The starting design is an 87-residue minibinder that sits with two helices against the strands and adjoining loops of a DUF4124 domain-containing protein from Bacteriovoracales.

Target sequence: MIKLLIALTILNFNLMAQTIKEEIYSCTDGNGEVVARVFFNPNVYCQEAQKHPATLVKESRYGATVYEGELTSDENGAIFKFERLIDNLKFIMELKLPFEMGEGQLRSIYDEDVESETNLNCIMKQIHVECSN

Starting binder sequence: MKKKLFRLEFLDKDGIPIILDLLPNGKVEVKVGDDEPDEIDLSEFFDLLLILKASGAELTDVKEYDFTDKEKKTVDKFKKIYKSVIK

Folding the sequences together gives this model.
Amino acid sequence: MIKLLIALTILNFNLMAQTIKEEIYSCTDGNGEVVARVFFNPNVYCQEAQKHPATLVKESRYGATVYEGELTSDENGAIFKFERLIDNLKFIMELKLPFEMGEGQLRSIYDEDVESETNLNCIMKQIHVECSN
Amino acid sequence: MKKKLFRLEFLDKDGIPIILDLLPNGKVEVKVGDDEPDEIDLSEFFDLLLILKASGAELTDVKEYDFTDKEKKTVDKFKKIYKSVIK
Repeated sequence: MIKLLIALTILNFNLMAQTIKEEIYSCTDGNGEVVARVFFNPNVYCQEAQKHPATLVKESRYGATVYEGELTSDENGAIFKFERLIDNLKFIMELKLPFEMGEGQLRSIYDEDVESETNLNCIMKQIHVECSN
Repeated sequence: MKKKLFRLEFLDKDGIPIILDLLPNGKVEVKVGDDEPDEIDLSEFFDLLLILKASGAELTDVKEYDFTDKEKKTVDKFKKIYKSVIK
């Protein structure tokens, strides 16, 4: 029954995506087109975890792709990393993000070779975080 | 006229052919229906494969052409990427 199938599909996605993630970063290419968005739970700013779940949405003329990865930080900003091992091929997608606004860098690494490296203009969106203390 | 190393052909949900050809320079030539071909890198190729899978496109043909020893690494990487997304 179509209604039951839709309800089961929606429930499963909601259960899998119940991590509350907001769009925190947005990056544009040299033409001003949004080509990357990074989503994560802003409550990570209330917690001192070193790695946080995050989602990268890459946009292209063919559509959008979704990468589930991890966000960390260093002295220069935030780093999104997606990693997948397929047979003997290690695929890494890494997006370096400035703390507020500036140059980001999207890299794709296949089997230790950098196959793509693109400089982007990235901004951190304003977020509202209420820590329980 | 360009030499091709490997071809994947898909049909999207509307029956439009989408042809992906691996070139000797490691780029992928993409032809959607009768549109002008476009060239993409392997990162964009991986993205496109994910989009094709998510949209319900069906893989309808796979062709491996002759390639040199110099080209083997390129072909092997392409094959690993496509097999990682498309079964």

Binder helix 1 lies across target K58, Y62, T65, Y67 and F91, while helix 2 reaches target I86, L89, Y110 and E115. Binder strands 3 and 4 meet the target loop bearing R61 and Y62. Nothing here is measured in a laboratory: structures and effects alike come from computational prediction. Each mutant is made from the current lead and compared with it.

The first mutant, D14E, lengthens a binder loop residue that has no steady contact with the target. The mutation is predicted to be harmless but no help, and is not kept. The glutamate also finds no partner, as might be expected for a conservative change away from the interface.

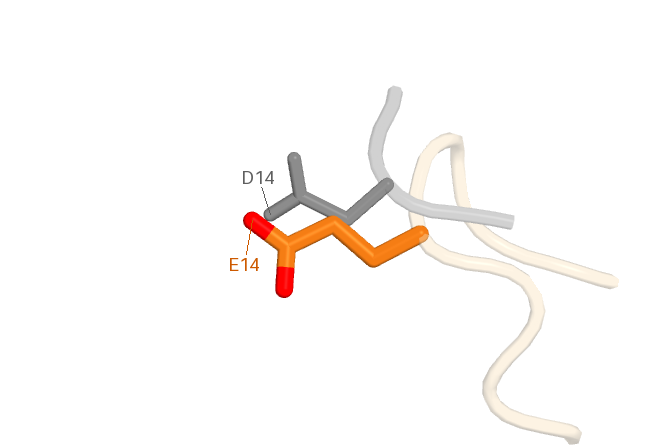
D14E, with no target residue near enough to draw; close-ups show old side chains in gray, new ones in orange and target residues in blue. These views use one predicted model apiece and draw its polar contacts as dashes; the discussion ignores those that don't recur across predictions.

D38M/D47Y replaces two binder aspartates. D38, on strand 4, forms a salt bridge with target R61 and a hydrogen bond with Y62. D47, on helix 1, pairs with target K58 and hydrogen-bonds to T65 and Y67. The mutant is predicted to impair binding severely. It cannot be placed reliably on the target; the loss of both carboxylates is a plausible cause, though their shares cannot be separated.

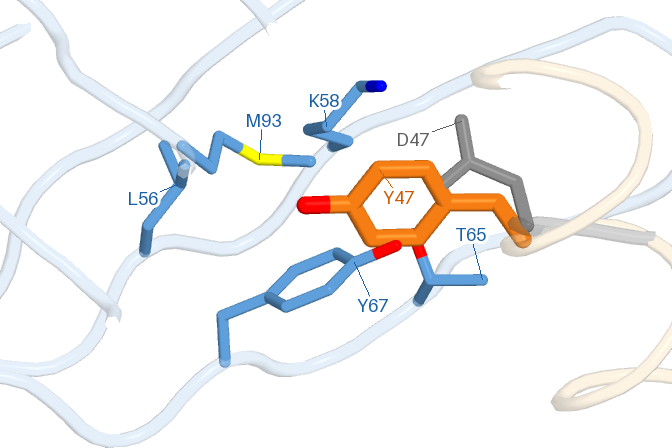
D47Y laid onto the earlier design's pose, with target L56, K58, T65, Y67 and M93.

S84A alters a helix 2 serine that rests against target I86 and has a backbone hydrogen bond with target R84. This change is computed to be favorable, and the mutant becomes the current lead. The alanine touches target I86 and L89, while binder F46 gains contact with target R84 and I86, and binder L50 with target R84. A small, nonpolar, helix-favoring residue probably suits this hydrophobic patch better than a hydroxyl does.

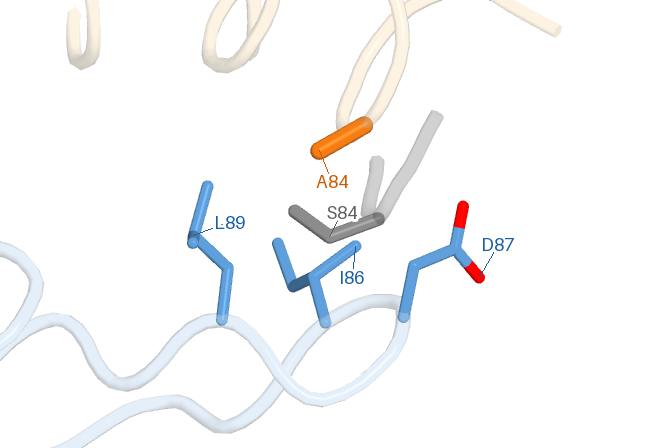
S84A beside target I86, D87 and L89.

D47M changes only the helix 1 aspartate that engages target K58, T65 and Y67. Affinity is expected to fall sharply, and no dependable binding mode emerges. Methionine can neither balance the lysine's charge nor accept a strong hydrogen bond from the tyrosine, which suggests that this polar network anchors the interface.

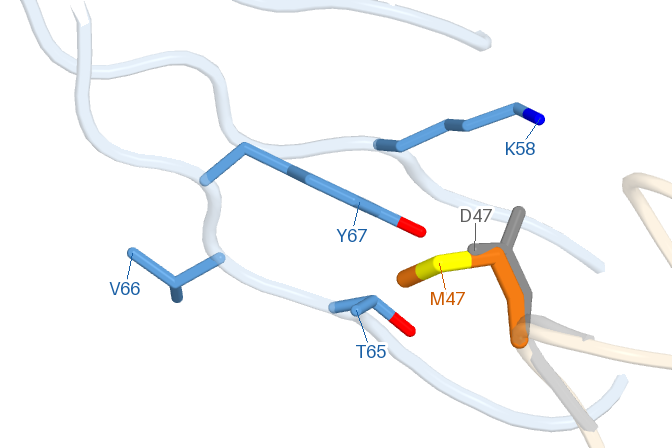
D47M laid onto the earlier design's pose, with target K58, T65, V66 and Y67.

In K80M, methionine replaces a helix 2 lysine that lies along target L89 and forms a salt bridge with target D111. The mutation is predicted to be harmful. Methionine reaches target L89, F91 and Y110, but the salt bridge disappears, and binder F46 loses target R84 and I86. The added hydrophobic contact apparently does not repay these losses.

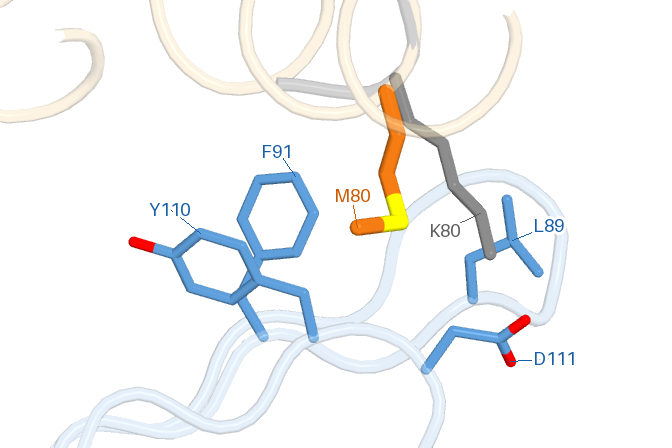
K80M with target L89, F91, Y110 and D111, the old binder laid onto the new pose.

I81T puts a smaller, more polar residue in place of a helix 2 isoleucine that contacts target F91. Predicted binding is essentially unchanged, and the lead stands. Threonine only grazes target L89 and Y110, but binder L42 picks up target Y110 and E115, and binder D41 hydrogen-bonds to target S116. These gains may offset the thinner packing.

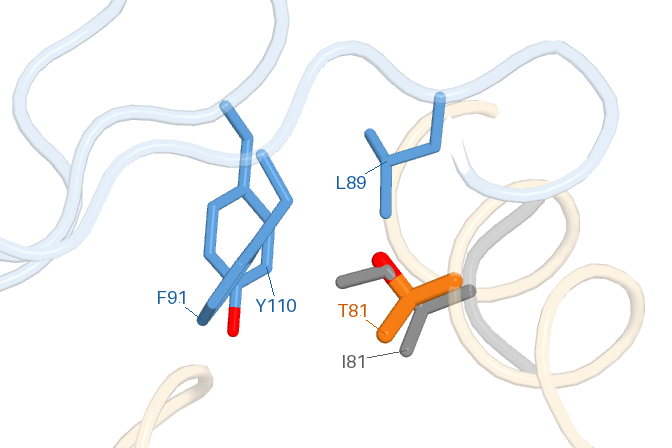
I81T near target L89, F91 and Y110.

D12S/K80D combines a change on strand 1, where binder D12 has no stable target contact, with a charge reversal of the lysine beside target L89 and D111. The pair is computed to be strongly unfavorable. Binder S12 stays clear of the target, whereas binder D80 loses the lysine's contacts and approaches target D87. Repulsion between the aspartates is a likely contributor, although D12S is not tested alone.

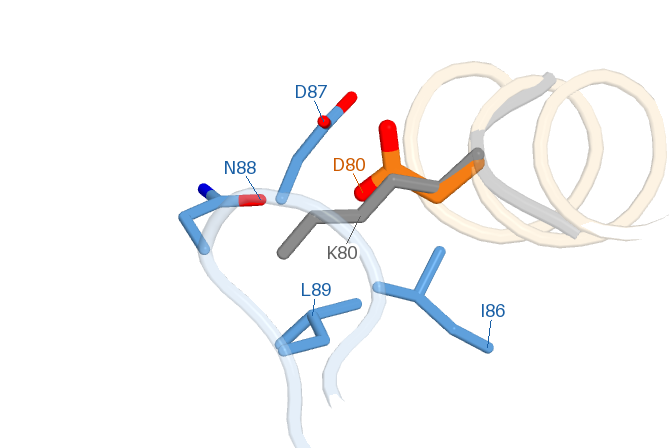
K80D with target I86, D87, N88 and L89, the old binder laid onto the new pose.

L50Y/K77R enlarges a residue on each helix. Binder L50 leans on target T65 and R84, and binder K77 forms salt bridges with target D113 and E115. A large drop in affinity is expected. The tyrosine keeps target T65 and hydrogen-bonds to target R84, but binder F46 loses that arginine, and binder R77 pairs only with target E115. Crowding by the ring or poorer charge pairing could be responsible.

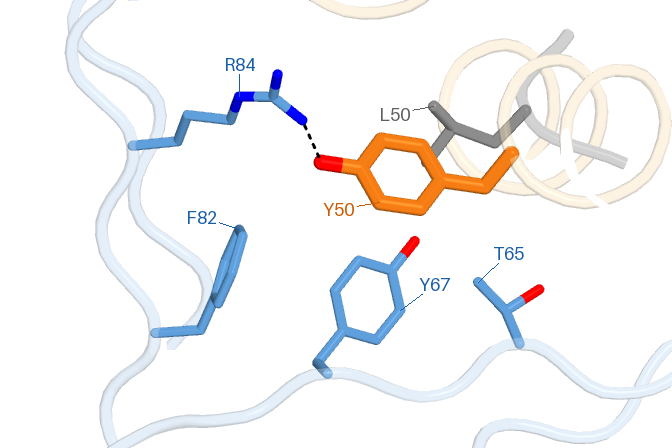
L50Y among target T65, Y67, F82 and R84.

F46L/K77L introduces two leucines. Binder F46, on helix 1, nestles among target Y67, R84, I86, F91 and Y110, while binder K77 pairs with target D113 and E115. Together the mutations are predicted to impair binding. Binder L46 retains only target I86 and F91, and binder L77 touches target Y110 and E115 without any salt bridge. An underfilled pocket and a missing charge may both contribute.

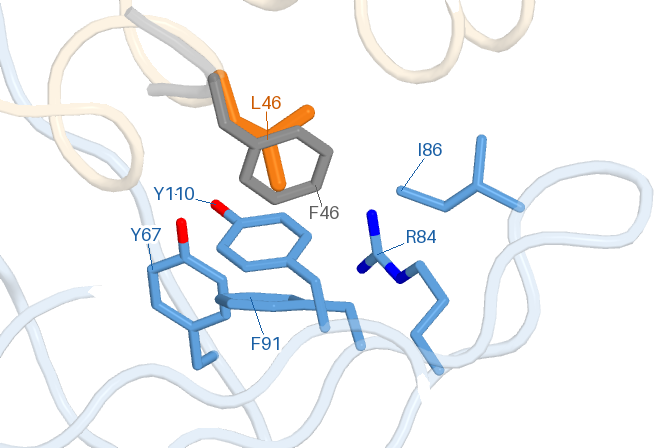
F46L with target Y67, R84, I86, F91 and Y110.

V30K replaces a strand 3 valine that sits against target Y62. The computed effect is unfavorable. Lysine keeps that contact and adds a hydrogen bond to the tyrosine, but it brings positive charge close to target R61, and binder D38 loses its own bond to target Y62. Repulsion from the arginine probably outweighs the gain.

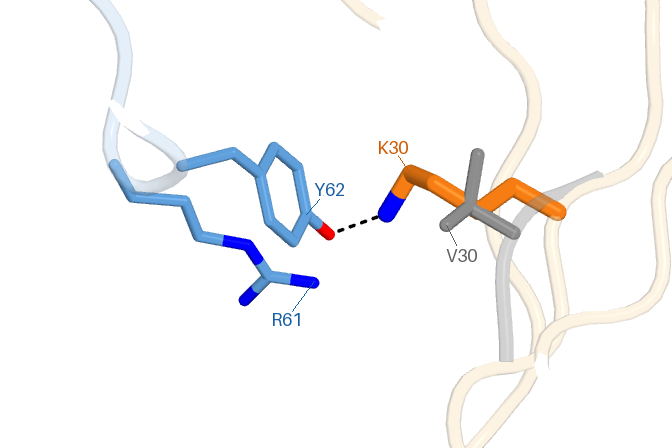
V30K next to target R61 and Y62.

K77L/K80Y removes the helix 2 lysines that pair with target D113 and E115 (binder K77) and with target D111 (binder K80). This mutant is predicted to be very harmful to binding. The binder shifts on the target, with the leucine meeting target L89, Y110 and E115 and the tyrosine meeting target L89. Hydrophobic contact again seems a poor substitute for positive charge along this acidic stretch.

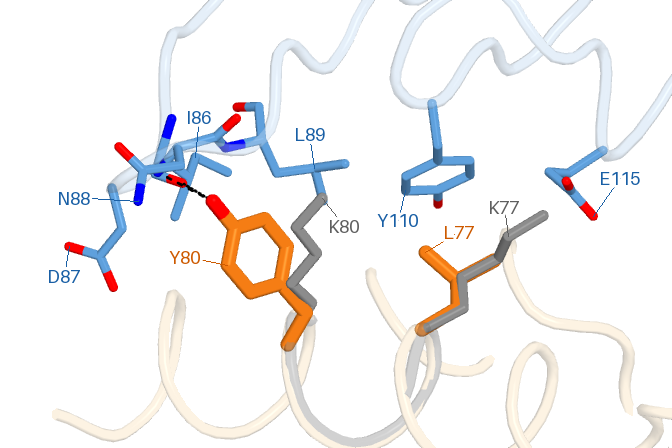
K77L/K80Y with target I86, D87, N88, L89, Y110 and E115, the old binder laid onto the new pose.

In D41S/L48Q, the strand 4 aspartate only brushes target S116, and the helix 1 leucine lies against target Y62. The combination is expected to reduce affinity. Both new residues keep the same partners, while binder V32 gains target Y62 and binder F46 loses target Y67. Glutamine may be a poorer neighbor for the aromatic ring than leucine, but neither mutation is isolated.

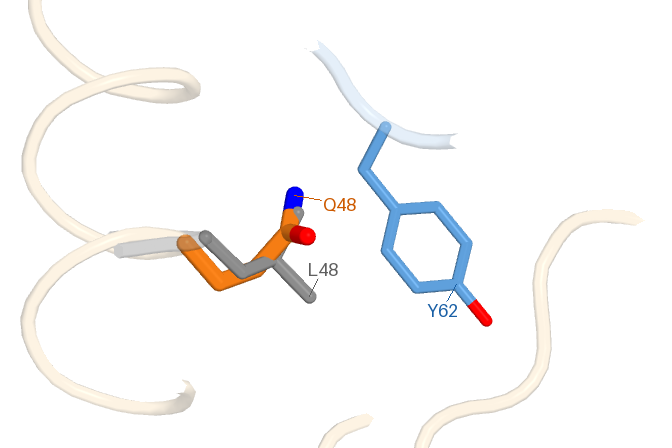
L48Q against target Y62.

D41F/D47R changes the same peripheral binder D41 along with binder D47, the partner of target K58, T65 and Y67. The result is computed to be highly unfavorable, and the model finds no trustworthy placement. Arginine would set a positive charge beside target K58, and D47M already suggests that losing the aspartate is enough for such a result.

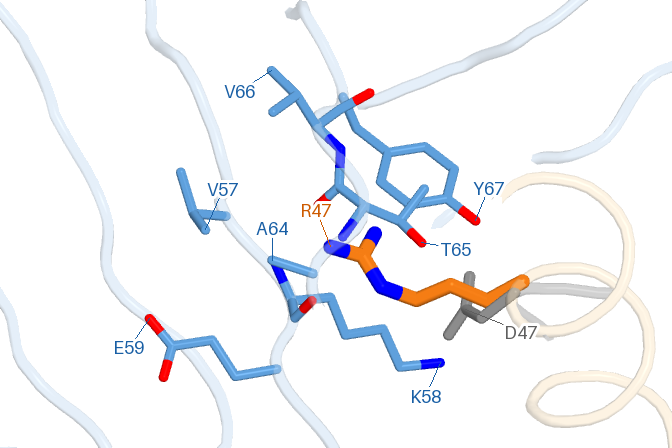
D47R laid onto the earlier design's pose, with target V57, K58, E59, A64, T65, V66 and Y67.

F6L/S55K alters binder positions on strand 1 and helix 1, neither of which makes a lasting target contact. The pair is predicted to improve binding and joins S84A in the current lead. Binder L6 remains outside the interface, while binder K55 hydrogen-bonds to the backbone of target Y62, and binder L42 gains target E115. The lysine's longer reach is a plausible explanation, but an indirect effect of F6L cannot be excluded.

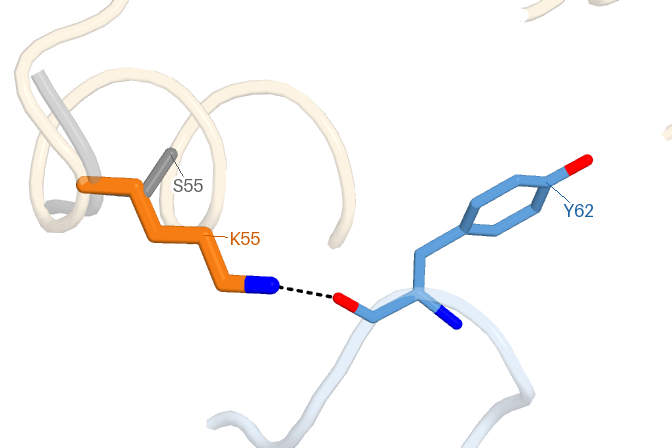
S55K beside target Y62.

L42K places a charge on helix 1, where the leucine rests against target E115. It is expected to reduce affinity. The lysine forms a salt bridge with target E115 and contacts target Y110, and other salt bridges appear, although binder K77 loses its contact with target Y110. The contacts do not readily explain the outcome; partly burying a charge may cost more than it returns.

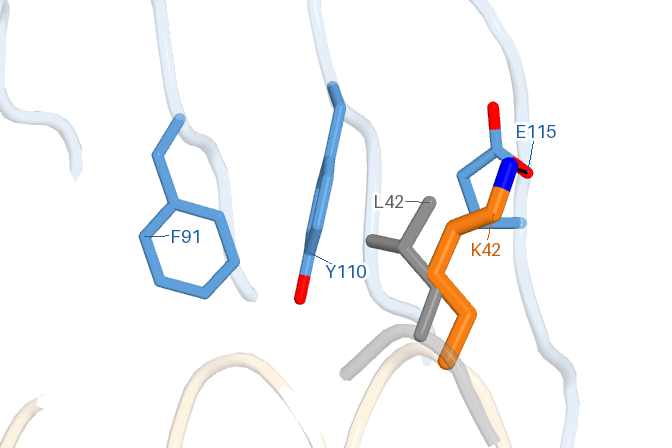
L42K with target F91, Y110 and E115.

F78H exchanges a helix 2 phenylalanine that has no persistent contact with the target. The computed effect is neutral, and the mutation is not retained. Histidine likewise stays out of the interface, consistent with this position having little role in recognition.

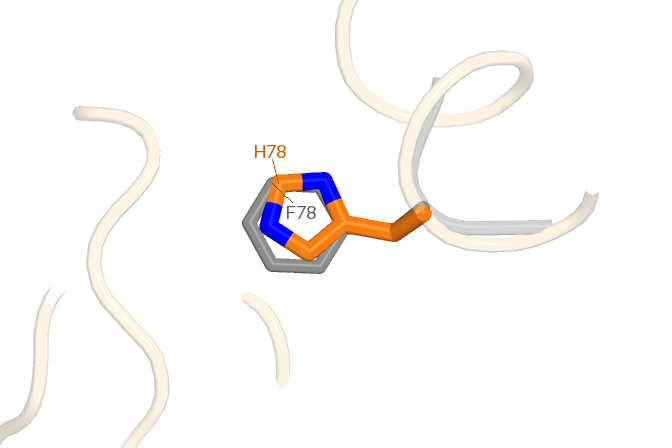
F78H, with no target residue close enough to be drawn.

D41Y/K80R enlarges binder D41, which skims target S116, and binder K80, which lies along target L89. Binding is predicted to be much impaired. The tyrosine settles against target S116, and the arginine keeps target L89 while bonding to target D111 and the backbone of N88. However, the hydrogen bonds from binder S43 to target K58 and from binder D47 to target T65 disappear. The new peripheral contacts may come at the expense of the central network, so positive charge at binder position 80 is no guarantee.

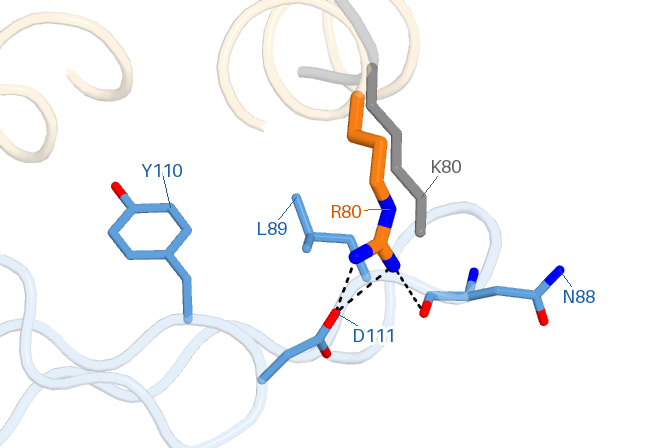
K80R with target N88, L89, Y110 and D111.

D38E/V85I lengthens binder D38, which hydrogen-bonds to target Y62, and binder V85, a helix 2 residue in faint contact with target I86. No appreciable change in affinity is expected, and the lead stands. The glutamate keeps the hydrogen bond, leans on the tyrosine and pairs with target R61, while the isoleucine remains marginal. Both changes preserve the original chemistry, which may be why the extra contacts matter little.

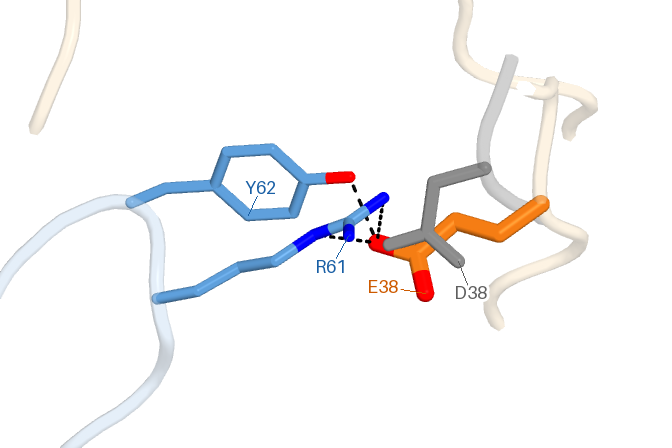
D38E with target R61 and Y62.

The best design overall is F6L/S55K/S84A. It has a confidently modelled interface and is predicted to bind far better than the starting design.

Final binder sequence: MKKKLLRLEFLDKDGIPIILDLLPNGKVEVKVGDDEPDEIDLSEFFDLLLILKAKGAELTDVKEYDFTDKEKKTVDKFKKIYKAVIK

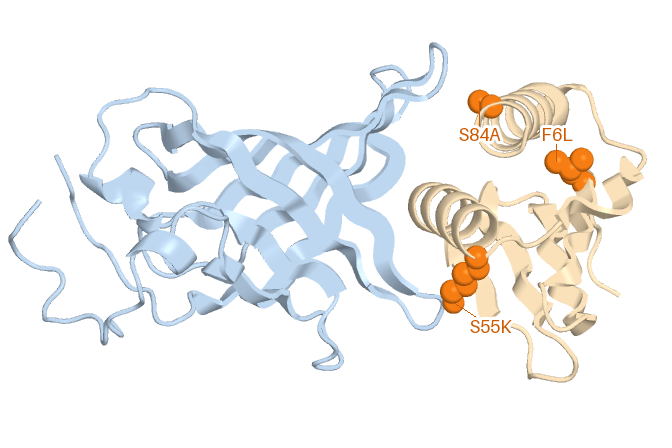
The final complex, with the target in pale blue, the binder in pale orange and side chains that differ from the start as orange spheres.

Against this target, the predictions most clearly favor an aspartate at binder position 47, pairing with target K58 and hydrogen-bonding to T65 and Y67, with binder S43 also engaging that lysine. Beside it, they favor phenylalanine at binder position 46 among target Y67, R84, I86 and F91, and leucine at binder position 50, although both are varied only in double mutants. Alanine is preferred to serine at binder position 84, facing target L89, and leucine to lysine at binder position 42.

Around target Y62, the favored arrangement has nonpolar binder residues at 30, 48 and 51, either acidic residue at 38 and, tentatively, a lysine at 55 reaching the backbone. Near the target's acidic D111, D113 and E115, the predictions favor keeping lysines at binder positions 77 and 80, while binder position 81 tolerates threonine. They argue against replacing binder D47, bringing positive charge close to target R61 or negative charge close to target D87, and trading charge pairs or central contacts for extra contacts at the rim.